# Designing a binder for the effector-binding protein of Cyclobacterium

The target is a transcription activator effector binding protein from Cyclobacterium; the chain used here may be one domain of it. The site poses a mixed chemical problem. Greasy and aromatic side chains sit beside a helix that carries both positive and negative charges, with loops on either side offering exposed backbone. A binder must cover the greasy parts, match the charges and satisfy the backbone, all from one small helical surface. Structures and outcomes alike are computed, not measured: the effect of each sequence change is inferred from how a structure prediction model rates the interface.

Target sequence: MQAQIIMMNAKQLVGFNSPMSIMRNKTQALWKRFMKQNTIESSEFIAMQIYGPDYFSTFDPTKAFQQWACVEVDNLELIPEEMAPVLIPAGLYAKFNYKGPSTDHSIYDYIYRQWLPKSKYTIDNRPHFQVMGEKYSNTSSDSEEEIWIPILNK

Starting binder, an 89-residue minibinder: DDDDDDEEDEELLAAEILLIYRILKAGLEEYDPILDRLGIDDKEERRRKIDELIDAIMRFLVSRGIDEDLFKLVVSAMLSSENFRRFFE

The starting binder uses three helices and a C-terminal loop. Helix 1 covers the target's Met23 loop, helix 2 reaches the target's Arg113, and helix 3 runs along the target's helix from His105 to Arg113. The loop after helix 3 meets target residues Phe56 to Phe59. Each step below is compared with the incumbent, the best design so far.

## Step 1: Glu10→Arg/Ile17→Met

In simulations of the complex, the Glu10→Arg/Ile17→Met variant is predicted to bind less favorably than the incumbent, which stays. Both positions are in helix 1. Glu10 forms salt bridges with the target's Arg24 and Lys26, while Ile17 rests against the target's Ile22 and Met23. The model finds no reliable placement for the new side chains. A likely factor is charge, since Arg10 would set a positive group near two others.

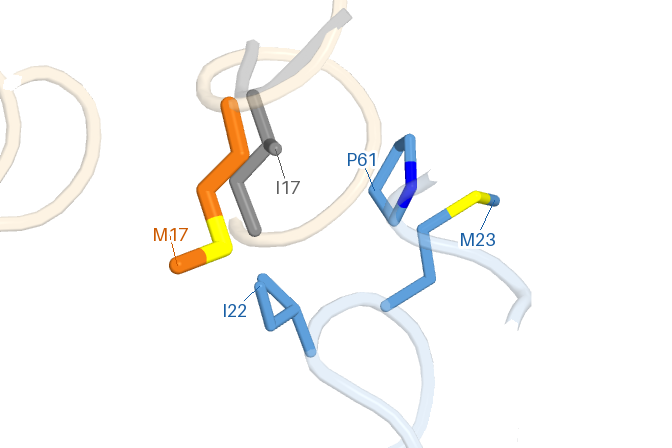
Ile17→Met in the binder, with the old side chain gray, the new one orange and the target's Ile22, Met23 and Pro61 blue. Only one of the repeated predictions is pictured each time, with dashes for its possible hydrogen bonds; the text counts only contacts that most of the models share.

## Step 2: Ile54→Gln/Ser81→Arg

If Ile54→Gln/Ser81→Arg were made, binding to the target would probably be compromised, so neither swap is kept. Ile54, in helix 2, lies against the target's Arg113. Ser81, in the loop after helix 3, touches the target's Thr58 and Phe59, and its side chain hydrogen-bonds to the backbone of Phe59. The variant's contacts can't be read with confidence. Arg is far larger than Ser, which may be hard to fit at such a close contact.

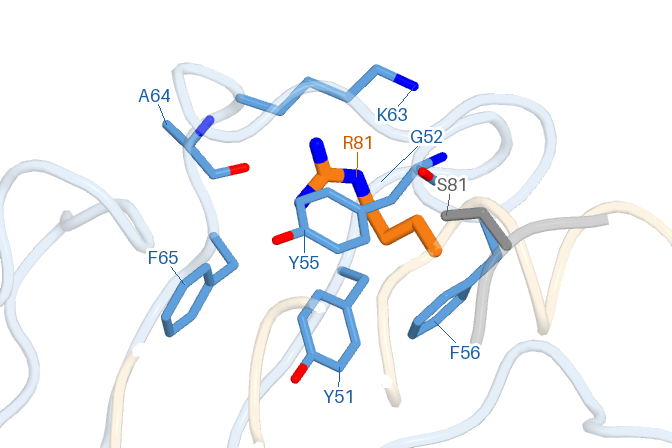
Ser81→Arg in the binder, with the variant laid onto the earlier design's pose, near the target's Tyr55, Phe56 and Lys63.

## Step 3: Asp51→Tyr/Ala77→Phe

In comparison to the incumbent, the binder carrying Asp51→Tyr/Ala77→Phe shows a predicted loss of affinity, and the incumbent stands. Asp51, in helix 2, has a salt bridge with the target's Arg113 and a hydrogen bond to it from its own backbone. Ala77, in helix 3, sits on the target's Phe59. The new arrangement is too uncertain to interpret, but Tyr51 lacks the negative charge that pairs with Arg113, which may contribute.

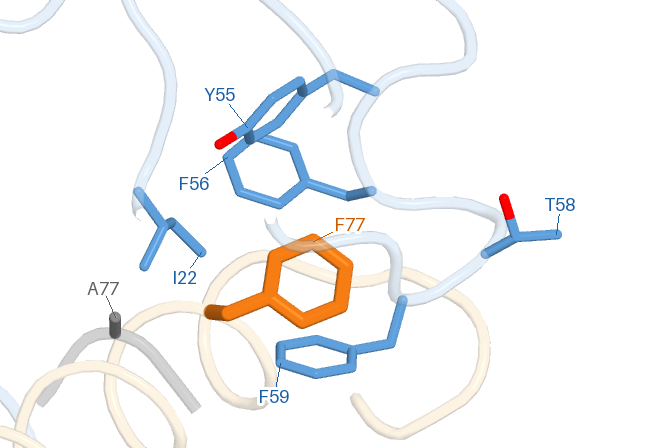
Ala77→Phe in the binder, near the target's Ile22, Phe56 and Phe59.

## Step 4: Asp1→Asn/Leu18→Gly

The binder with Asp1→Asn/Leu18→Gly is predicted to be a weaker hit than the incumbent, and is set aside. Asp1, at the start of the chain, makes a salt bridge with the target's Lys32. Leu18, in helix 1, covers the target's Met23. No trustworthy pose emerges for the variant. Both swaps remove something the interface uses, a charge at one end and a greasy side chain at the other, and the step doesn't separate them.

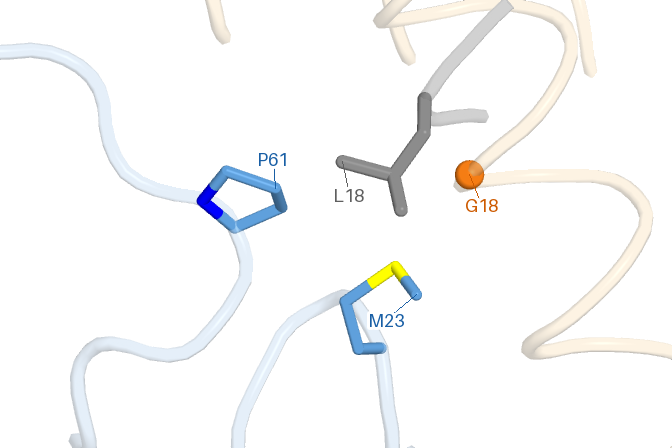
Leu18→Gly in the binder, near the target's Met23 and Pro61.

## Step 5: Tyr21→Ile/Asp51→Glu/Ile54→Leu/Ala77→Val

In simulations, the variant with Tyr21→Ile/Asp51→Glu/Ile54→Leu/Ala77→Val is predicted to bind less favorably than the incumbent, which remains in place. Tyr21, in helix 1, and Ala77, in helix 3, both contact the target's Phe59; Asp51 and Ile54, in helix 2, both contact its Arg113. Three of the four swaps are conservative: Glu51 keeps its charge, and Leu54 and Val77 stay greasy. With no dependable pose for the variant, the contacts don't show which change matters.

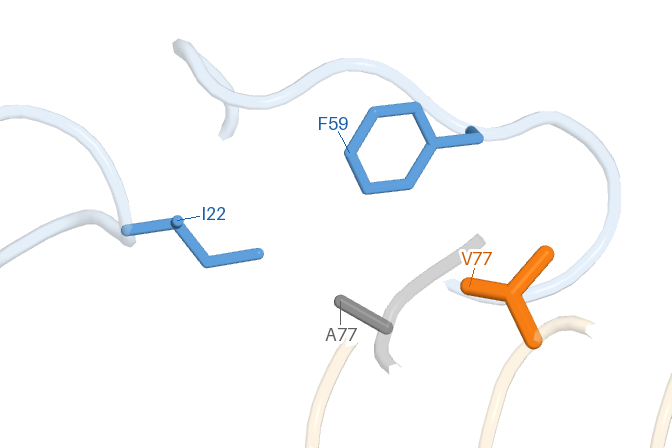
Ala77→Val in the binder, with the variant laid onto the earlier design's pose, near the target's Ile22 and Phe59.

## Step 6: Asp69→Ser/Glu82→Lys

If Asp69→Ser/Glu82→Lys were made, binding would probably be much improved; both swaps are carried forward. Asp69, in helix 3, hydrogen-bonds through its backbone to the target's His105 but sits close to the target's Asp104, a like charge. Ser69 instead uses its side chain, bonding to the backbone of Thr103 and His105 and to His105 itself. Lys82, in the loop, keeps Glu82's backbone pairing with the target's Phe56 and its contact with Ser57. Relief of the repulsion at Asp104 is a plausible reason for the gain, though the two swaps are not tested apart.

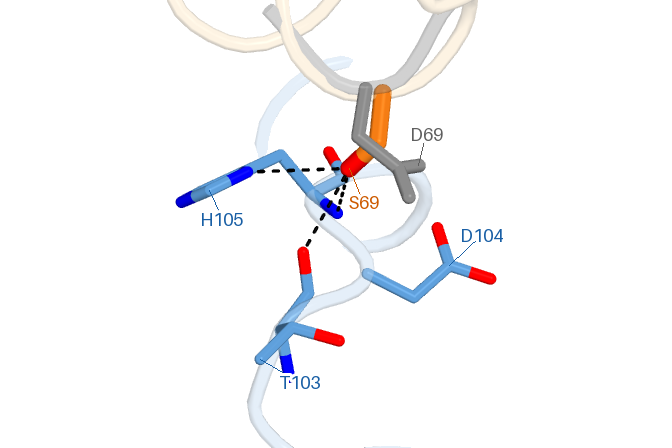
Asp69→Ser in the binder, near the target's Thr103, Asp104 and His105.

## Step 7: Asp6→Glu/Asn83→Glu

In comparison to the incumbent, the binder carrying Asp6→Glu/Asn83→Glu shows essentially no predicted change in affinity, so Asp6 and Asn83 stay. Residue 6, in helix 1, has no lasting contact with the target in either version. In the loop, Glu83 keeps Asn83's contact with the target's Thr58 and its side-chain bond to the backbone of Phe59, but loses the backbone pairing with Ser57. Small gains elsewhere, such as a hydrogen bond from the binder's Glu68 to the target's Thr103, may offset that loss.

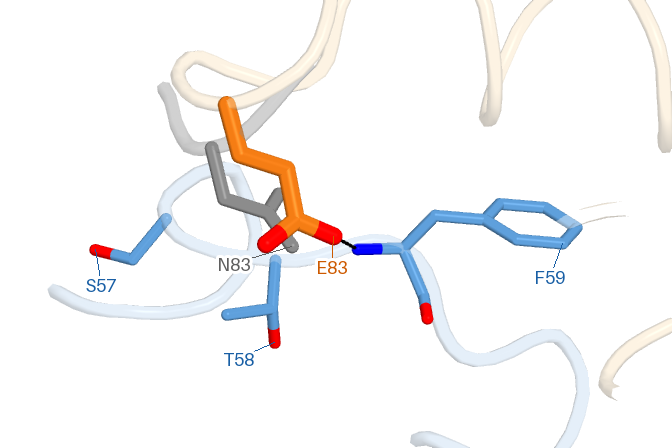
Asn83→Glu in the binder, near the target's Ser57, Thr58 and Phe59.

## Step 8: Glu11→Gln/Lys72→His/Ser76→Ala/Asn83→Glu

The binder with Glu11→Gln/Lys72→His/Ser76→Ala/Asn83→Glu is predicted to be a stronger hit than the incumbent, and all four swaps are carried forward. Residue 11, in helix 1, has no steady contact before or after. In helix 3, residue 72 stays against the target's His105, Ser106 and Asp109, but its hydrogen bond moves from Ser106 to Asp109. Ala76 keeps the contact with the target's Tyr108 and gives up the one with Tyr112. Glu83 here retains every contact of Asn83. Since Asn83→Glu changes little in step 7, the gain may lie more with the other swaps, but nothing isolates them.

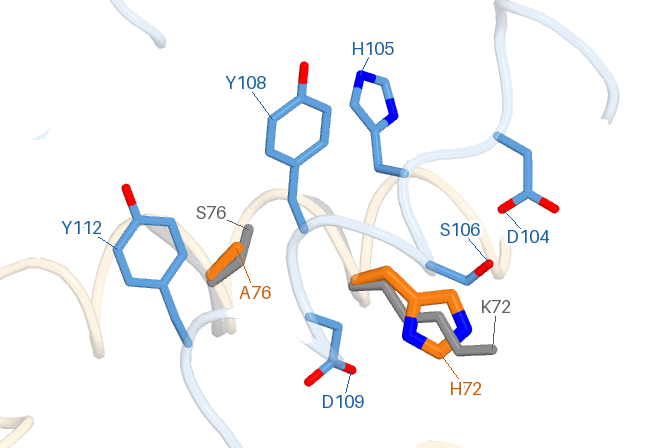
Lys72→His and Ser76→Ala in the binder, near the target's His105, Ser106, Tyr108 and Asp109.

## Step 9: Arg47→Glu/Ser69→His/Ala77→Met/Arg85→Asn

In simulations, the Arg47→Glu/Ser69→His/Ala77→Met/Arg85→Asn variant is predicted to bind far less favorably than the incumbent, which is retained. Arg47, in helix 2, only grazes the target's Pro117, and Arg85, in the loop, touches its Leu116. Ser69 holds its hydrogen bonds to the target's Thr103 and His105, and Ala77 rests on Phe59. The model can't place the variant convincingly. Larger side chains at the two close contacts, 69 and 77, are a possible cause.

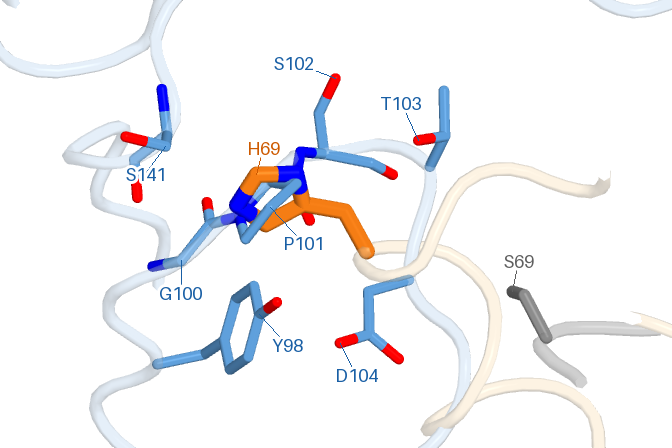
Ser69→His in the binder, with the variant laid onto the earlier design's pose, near the target's Ser102, Thr103 and Asp104.

## Step 10: Ser69→Asp/Glu83→Asn

If Ser69→Asp/Glu83→Asn were made, binding would probably be compromised, and the incumbent keeps Ser69 and Glu83. These swaps restore the starting residues at both positions. Asp69 still bonds to the target's His105 but loses Thr103, and it again sits near the like charge of Asp104. Asn83 keeps its contacts with Thr58 and Phe59 but not the backbone pairing with Ser57. The returning repulsion fits the predicted loss, as its relief fits the gain in step 6.

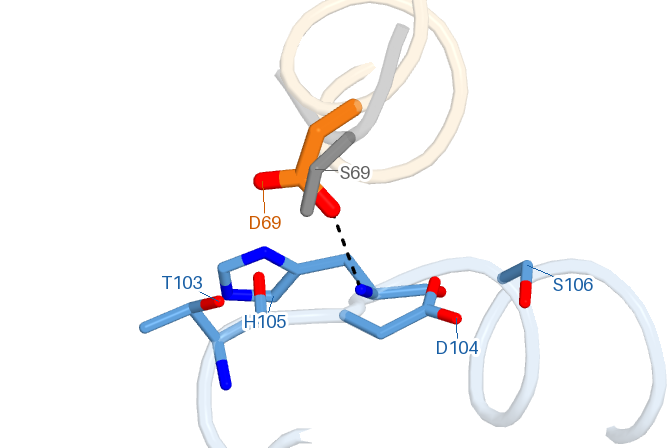
Ser69→Asp in the binder, near the target's Thr103, Asp104 and His105.

## Step 11: Ala14→His/Ile17→Ala

In comparison to the incumbent, the binder carrying Ala14→His/Ile17→Ala shows a large predicted loss of affinity and goes no further. In helix 1, Ala14 lightly meets the target's Met23, and Ile17 covers Ile22 and Met23. Neither new residue holds a steady contact. Ala17 is probably too small to cover that greasy patch, and a new hydrogen bond from the binder's Arg47 to the backbone of the target's Pro117 doesn't make up for it.

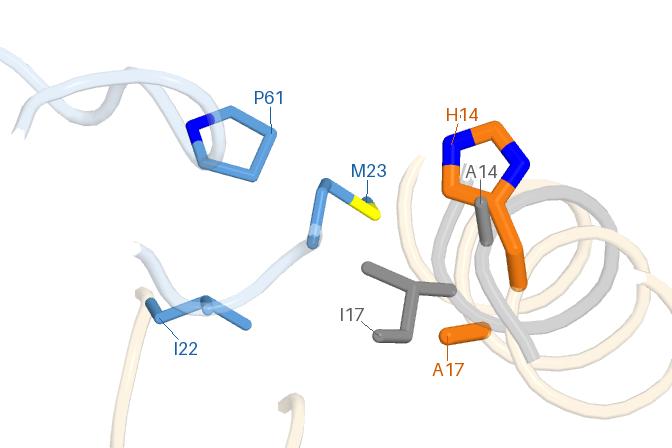
Ala14→His and Ile17→Ala in the binder, near the target's Ile22, Met23 and Pro61.

## Step 12: Arg47→His/Asp51→Phe/Leu73→Phe/Phe84→Trp

The binder with Arg47→His/Asp51→Phe/Leu73→Phe/Phe84→Trp is predicted to be a much weaker hit than the incumbent, which stays. Phe51 still touches the target's Arg113 and Gln114, but the salt bridge and hydrogen bond of Asp51 are gone. His47 loses Arg47's slight hold on Pro117. Phe73, in helix 3, keeps His105 and adds Ile22, while Trp84, in the loop, only skims the Phe59 that Phe84 covers. The lost charge pairing at Arg113 is one likely contributor among four swaps.

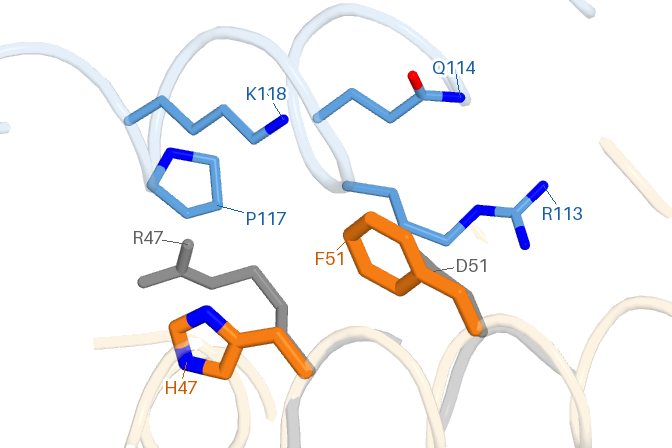
Arg47→His and Asp51→Phe in the binder, near the target's Arg113, Gln114, Pro117 and Lys118.

## Step 13: Ile17→Leu/Phe84→Asn

In simulations, the Ile17→Leu/Phe84→Asn variant is predicted to bind far less favorably than the incumbent, which is unchanged. Leu17 keeps the target's Ile22 but loses Met23, and Asn84 has only a faint touch on Phe59. The whole binder also settles differently, and its Leu18 and Met78 lose their contacts with Met23 and Phe59. Polar Asn is a poor partner for an aromatic ring, which may be part of the reason.

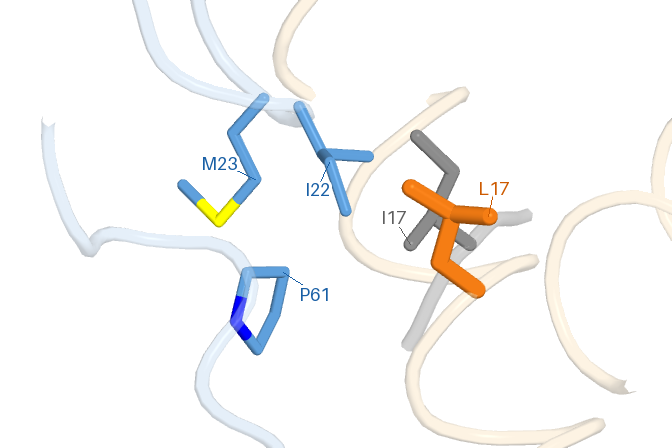
Ile17→Leu in the binder, near the target's Ile22, Met23 and Pro61.

## Step 14: Ser69→Asn/Glu83→Asp

If Ser69→Asn/Glu83→Asp were made, binding would probably be severely compromised, so both swaps are dropped. Ser69's hydrogen bonds to the target's Thr103 and His105 disappear, as do all of Glu83's contacts with Ser57, Thr58 and Phe59. The binder moves on the target, and its Ile17 now meets Pro61. Both new residues can still hydrogen-bond, so polarity alone doesn't explain the result.

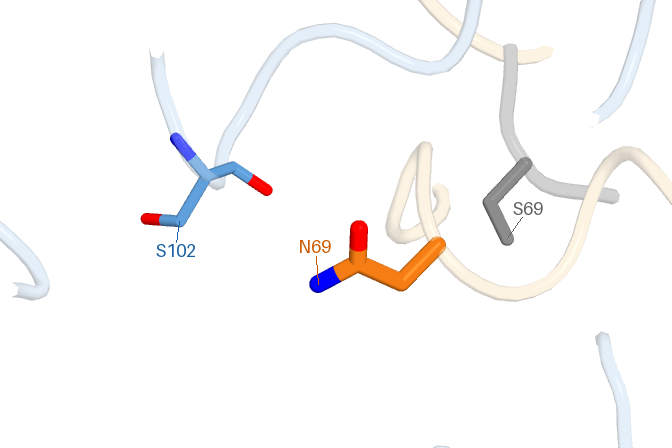
Ser69→Asn in the binder, with the old binder laid onto the new pose, near the target's Ser102.

## Step 15: Asp2→Ile/Phe84→Ile

In comparison to the incumbent, the binder carrying Asp2→Ile/Phe84→Ile shows a large predicted loss of affinity, and the incumbent holds. Residue 2 makes no steady contact in either version, whereas Ile84 loses Phe84's hold on the target's Phe59. That points to position 84, without proving it. Ile is greasy but has no aromatic ring to set against Phe59.

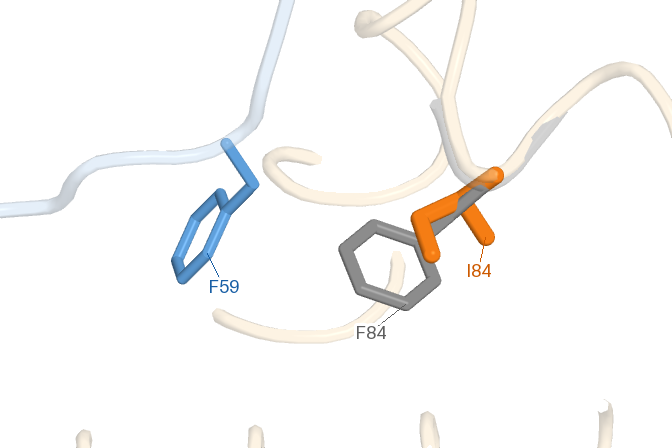
Phe84→Ile in the binder, near the target's Phe59.

## Step 16: Met78→Thr/Leu79→Trp

The binder with Met78→Thr/Leu79→Trp is predicted to be a much weaker hit than the incumbent, and neither swap is adopted. Both new residues, in helix 3, keep their partners: Thr78 touches the target's Phe59, and Trp79 touches Tyr112 and Arg113. The damage appears elsewhere. The binder shifts, Leu18 leaves Met23, and Asp55 loses its salt bridge with Arg113. The bulk of Trp79 may push the helix out of place.

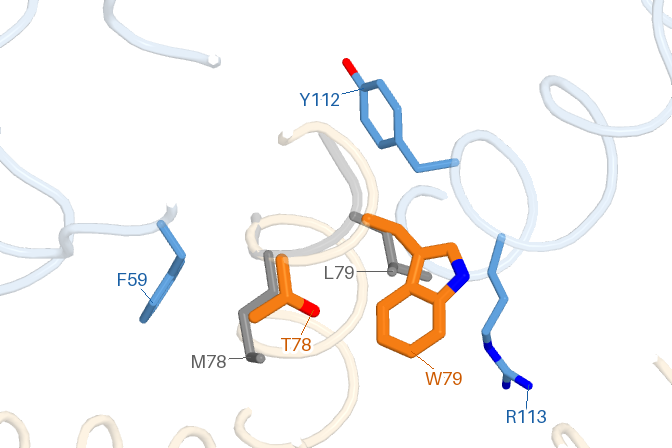
Met78→Thr and Leu79→Trp in the binder, near the target's Phe59, Tyr112 and Arg113.

## Step 17: His72→Leu/Val75→Phe/Ala76→Gly/Ser80→Ala

In simulations, the His72→Leu/Val75→Phe/Ala76→Gly/Ser80→Ala variant is predicted to bind far less favorably than the incumbent, which is kept. All four positions are in helix 3. Leu72 still touches the target's His105, Ser106 and Asp109 but can't make His72's hydrogen bond to Asp109. Phe75 keeps Asp109 and adds Arg113, Gly76 trades Tyr108 for a slight touch on Tyr112, and Ala80 keeps Phe56 and Tyr112. In helix 2, Asp51 loses its hydrogen bond to Gln114 and Ile54 leaves Arg113. The missing polar group at 72 is a reasonable suspect, but four swaps move together.

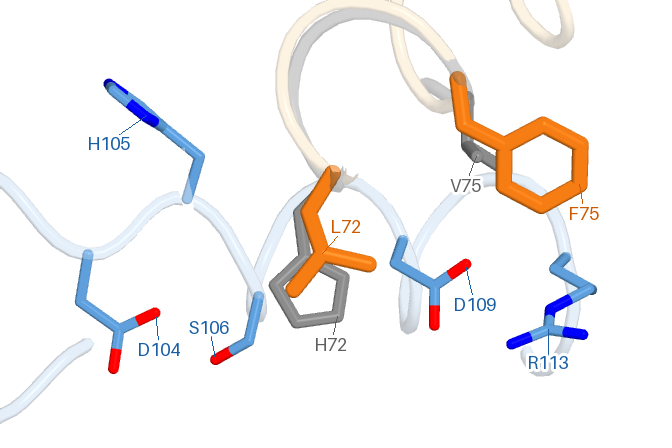
His72→Leu and Val75→Phe in the binder, near the target's His105, Ser106, Asp109 and Arg113.

## Step 18: Arg47→His/Leu79→Ala

If Arg47→His/Leu79→Ala were made, binding would probably be improved, and both swaps join the incumbent. His47 exchanges a faint touch on the target's Pro117 for one on Lys118. Ala79 still meets Tyr112 and Arg113. Elsewhere in the binder, Ile17 gains Pro61, Leu73 gains Ile22 and Val75 gains Arg113. The smaller Ala79 may let the helices settle closer, which would also fit the poor predicted showing of Trp79.

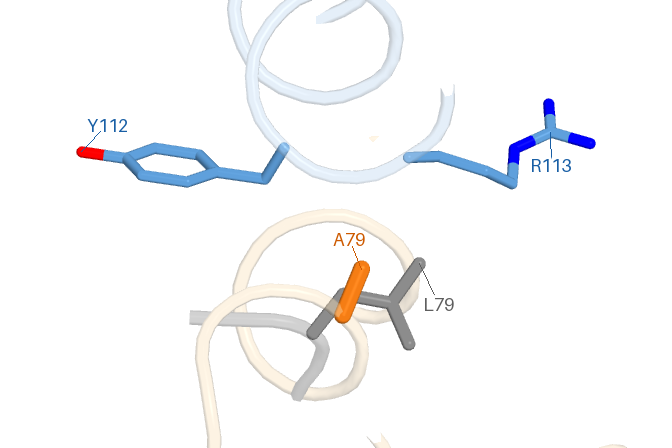
Leu79→Ala in the binder, near the target's Tyr112 and Arg113.

## The final design

The last incumbent is the best design overall, predicted to bind far more favorably than the start. It carries Glu11→Gln, Arg47→His, Asp69→Ser, Lys72→His, Ser76→Ala, Leu79→Ala, Glu82→Lys and Asn83→Glu.

Final binder: DDDDDDEEDEQLLAAEILLIYRILKAGLEEYDPILDRLGIDDKEERHRKIDELIDAIMRFLVSRGIDESLFHLVVAAMASSKEFRRFFE

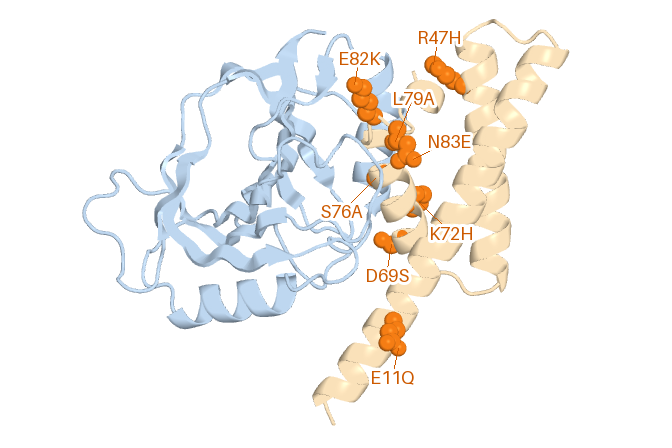
The whole final complex, with the target pale blue, the binder pale orange and the side chains that differ from the start shown as orange spheres.

## What this target wants from a binder

The predictions favor greasy cover over the target's Ile22 and Met23, supplied by the binder's Ile17 and Leu18. Met, Ala and Leu at 17 all appear in losing variants, as does Gly at 18, though always beside other swaps. The target's Phe59 appears to favor Phe at 84, where Trp, Asn and Ile all accompany large predicted losses; step 15 is the clearest hint. Small Ala77 also seems to belong against Phe59, since no larger replacement tried there comes out ahead.

The target's Arg113 calls for a negative charge, and Asp51 supplies it. Tyr and Phe accompany predicted losses there, and so does Glu, so charge alone may not be enough. Near the target's Asp104, the predictions favor a small, uncharged hydrogen-bonding residue: Ser69 does well, while Asp brings back like charge, and His and Asn also sit in losing variants. At 72, a side chain that can hydrogen-bond to the target's Asp109 looks better than a purely greasy one. At 79, small Ala is favored over bulky Trp.

What to avoid, then, is negative charge beside Asp104, positive charge at binder position 10 near Arg24 and Lys26, and added bulk where helix 3 lies close to the target. Most swaps were tried in company, so these lessons are best treated as leads to test one at a time.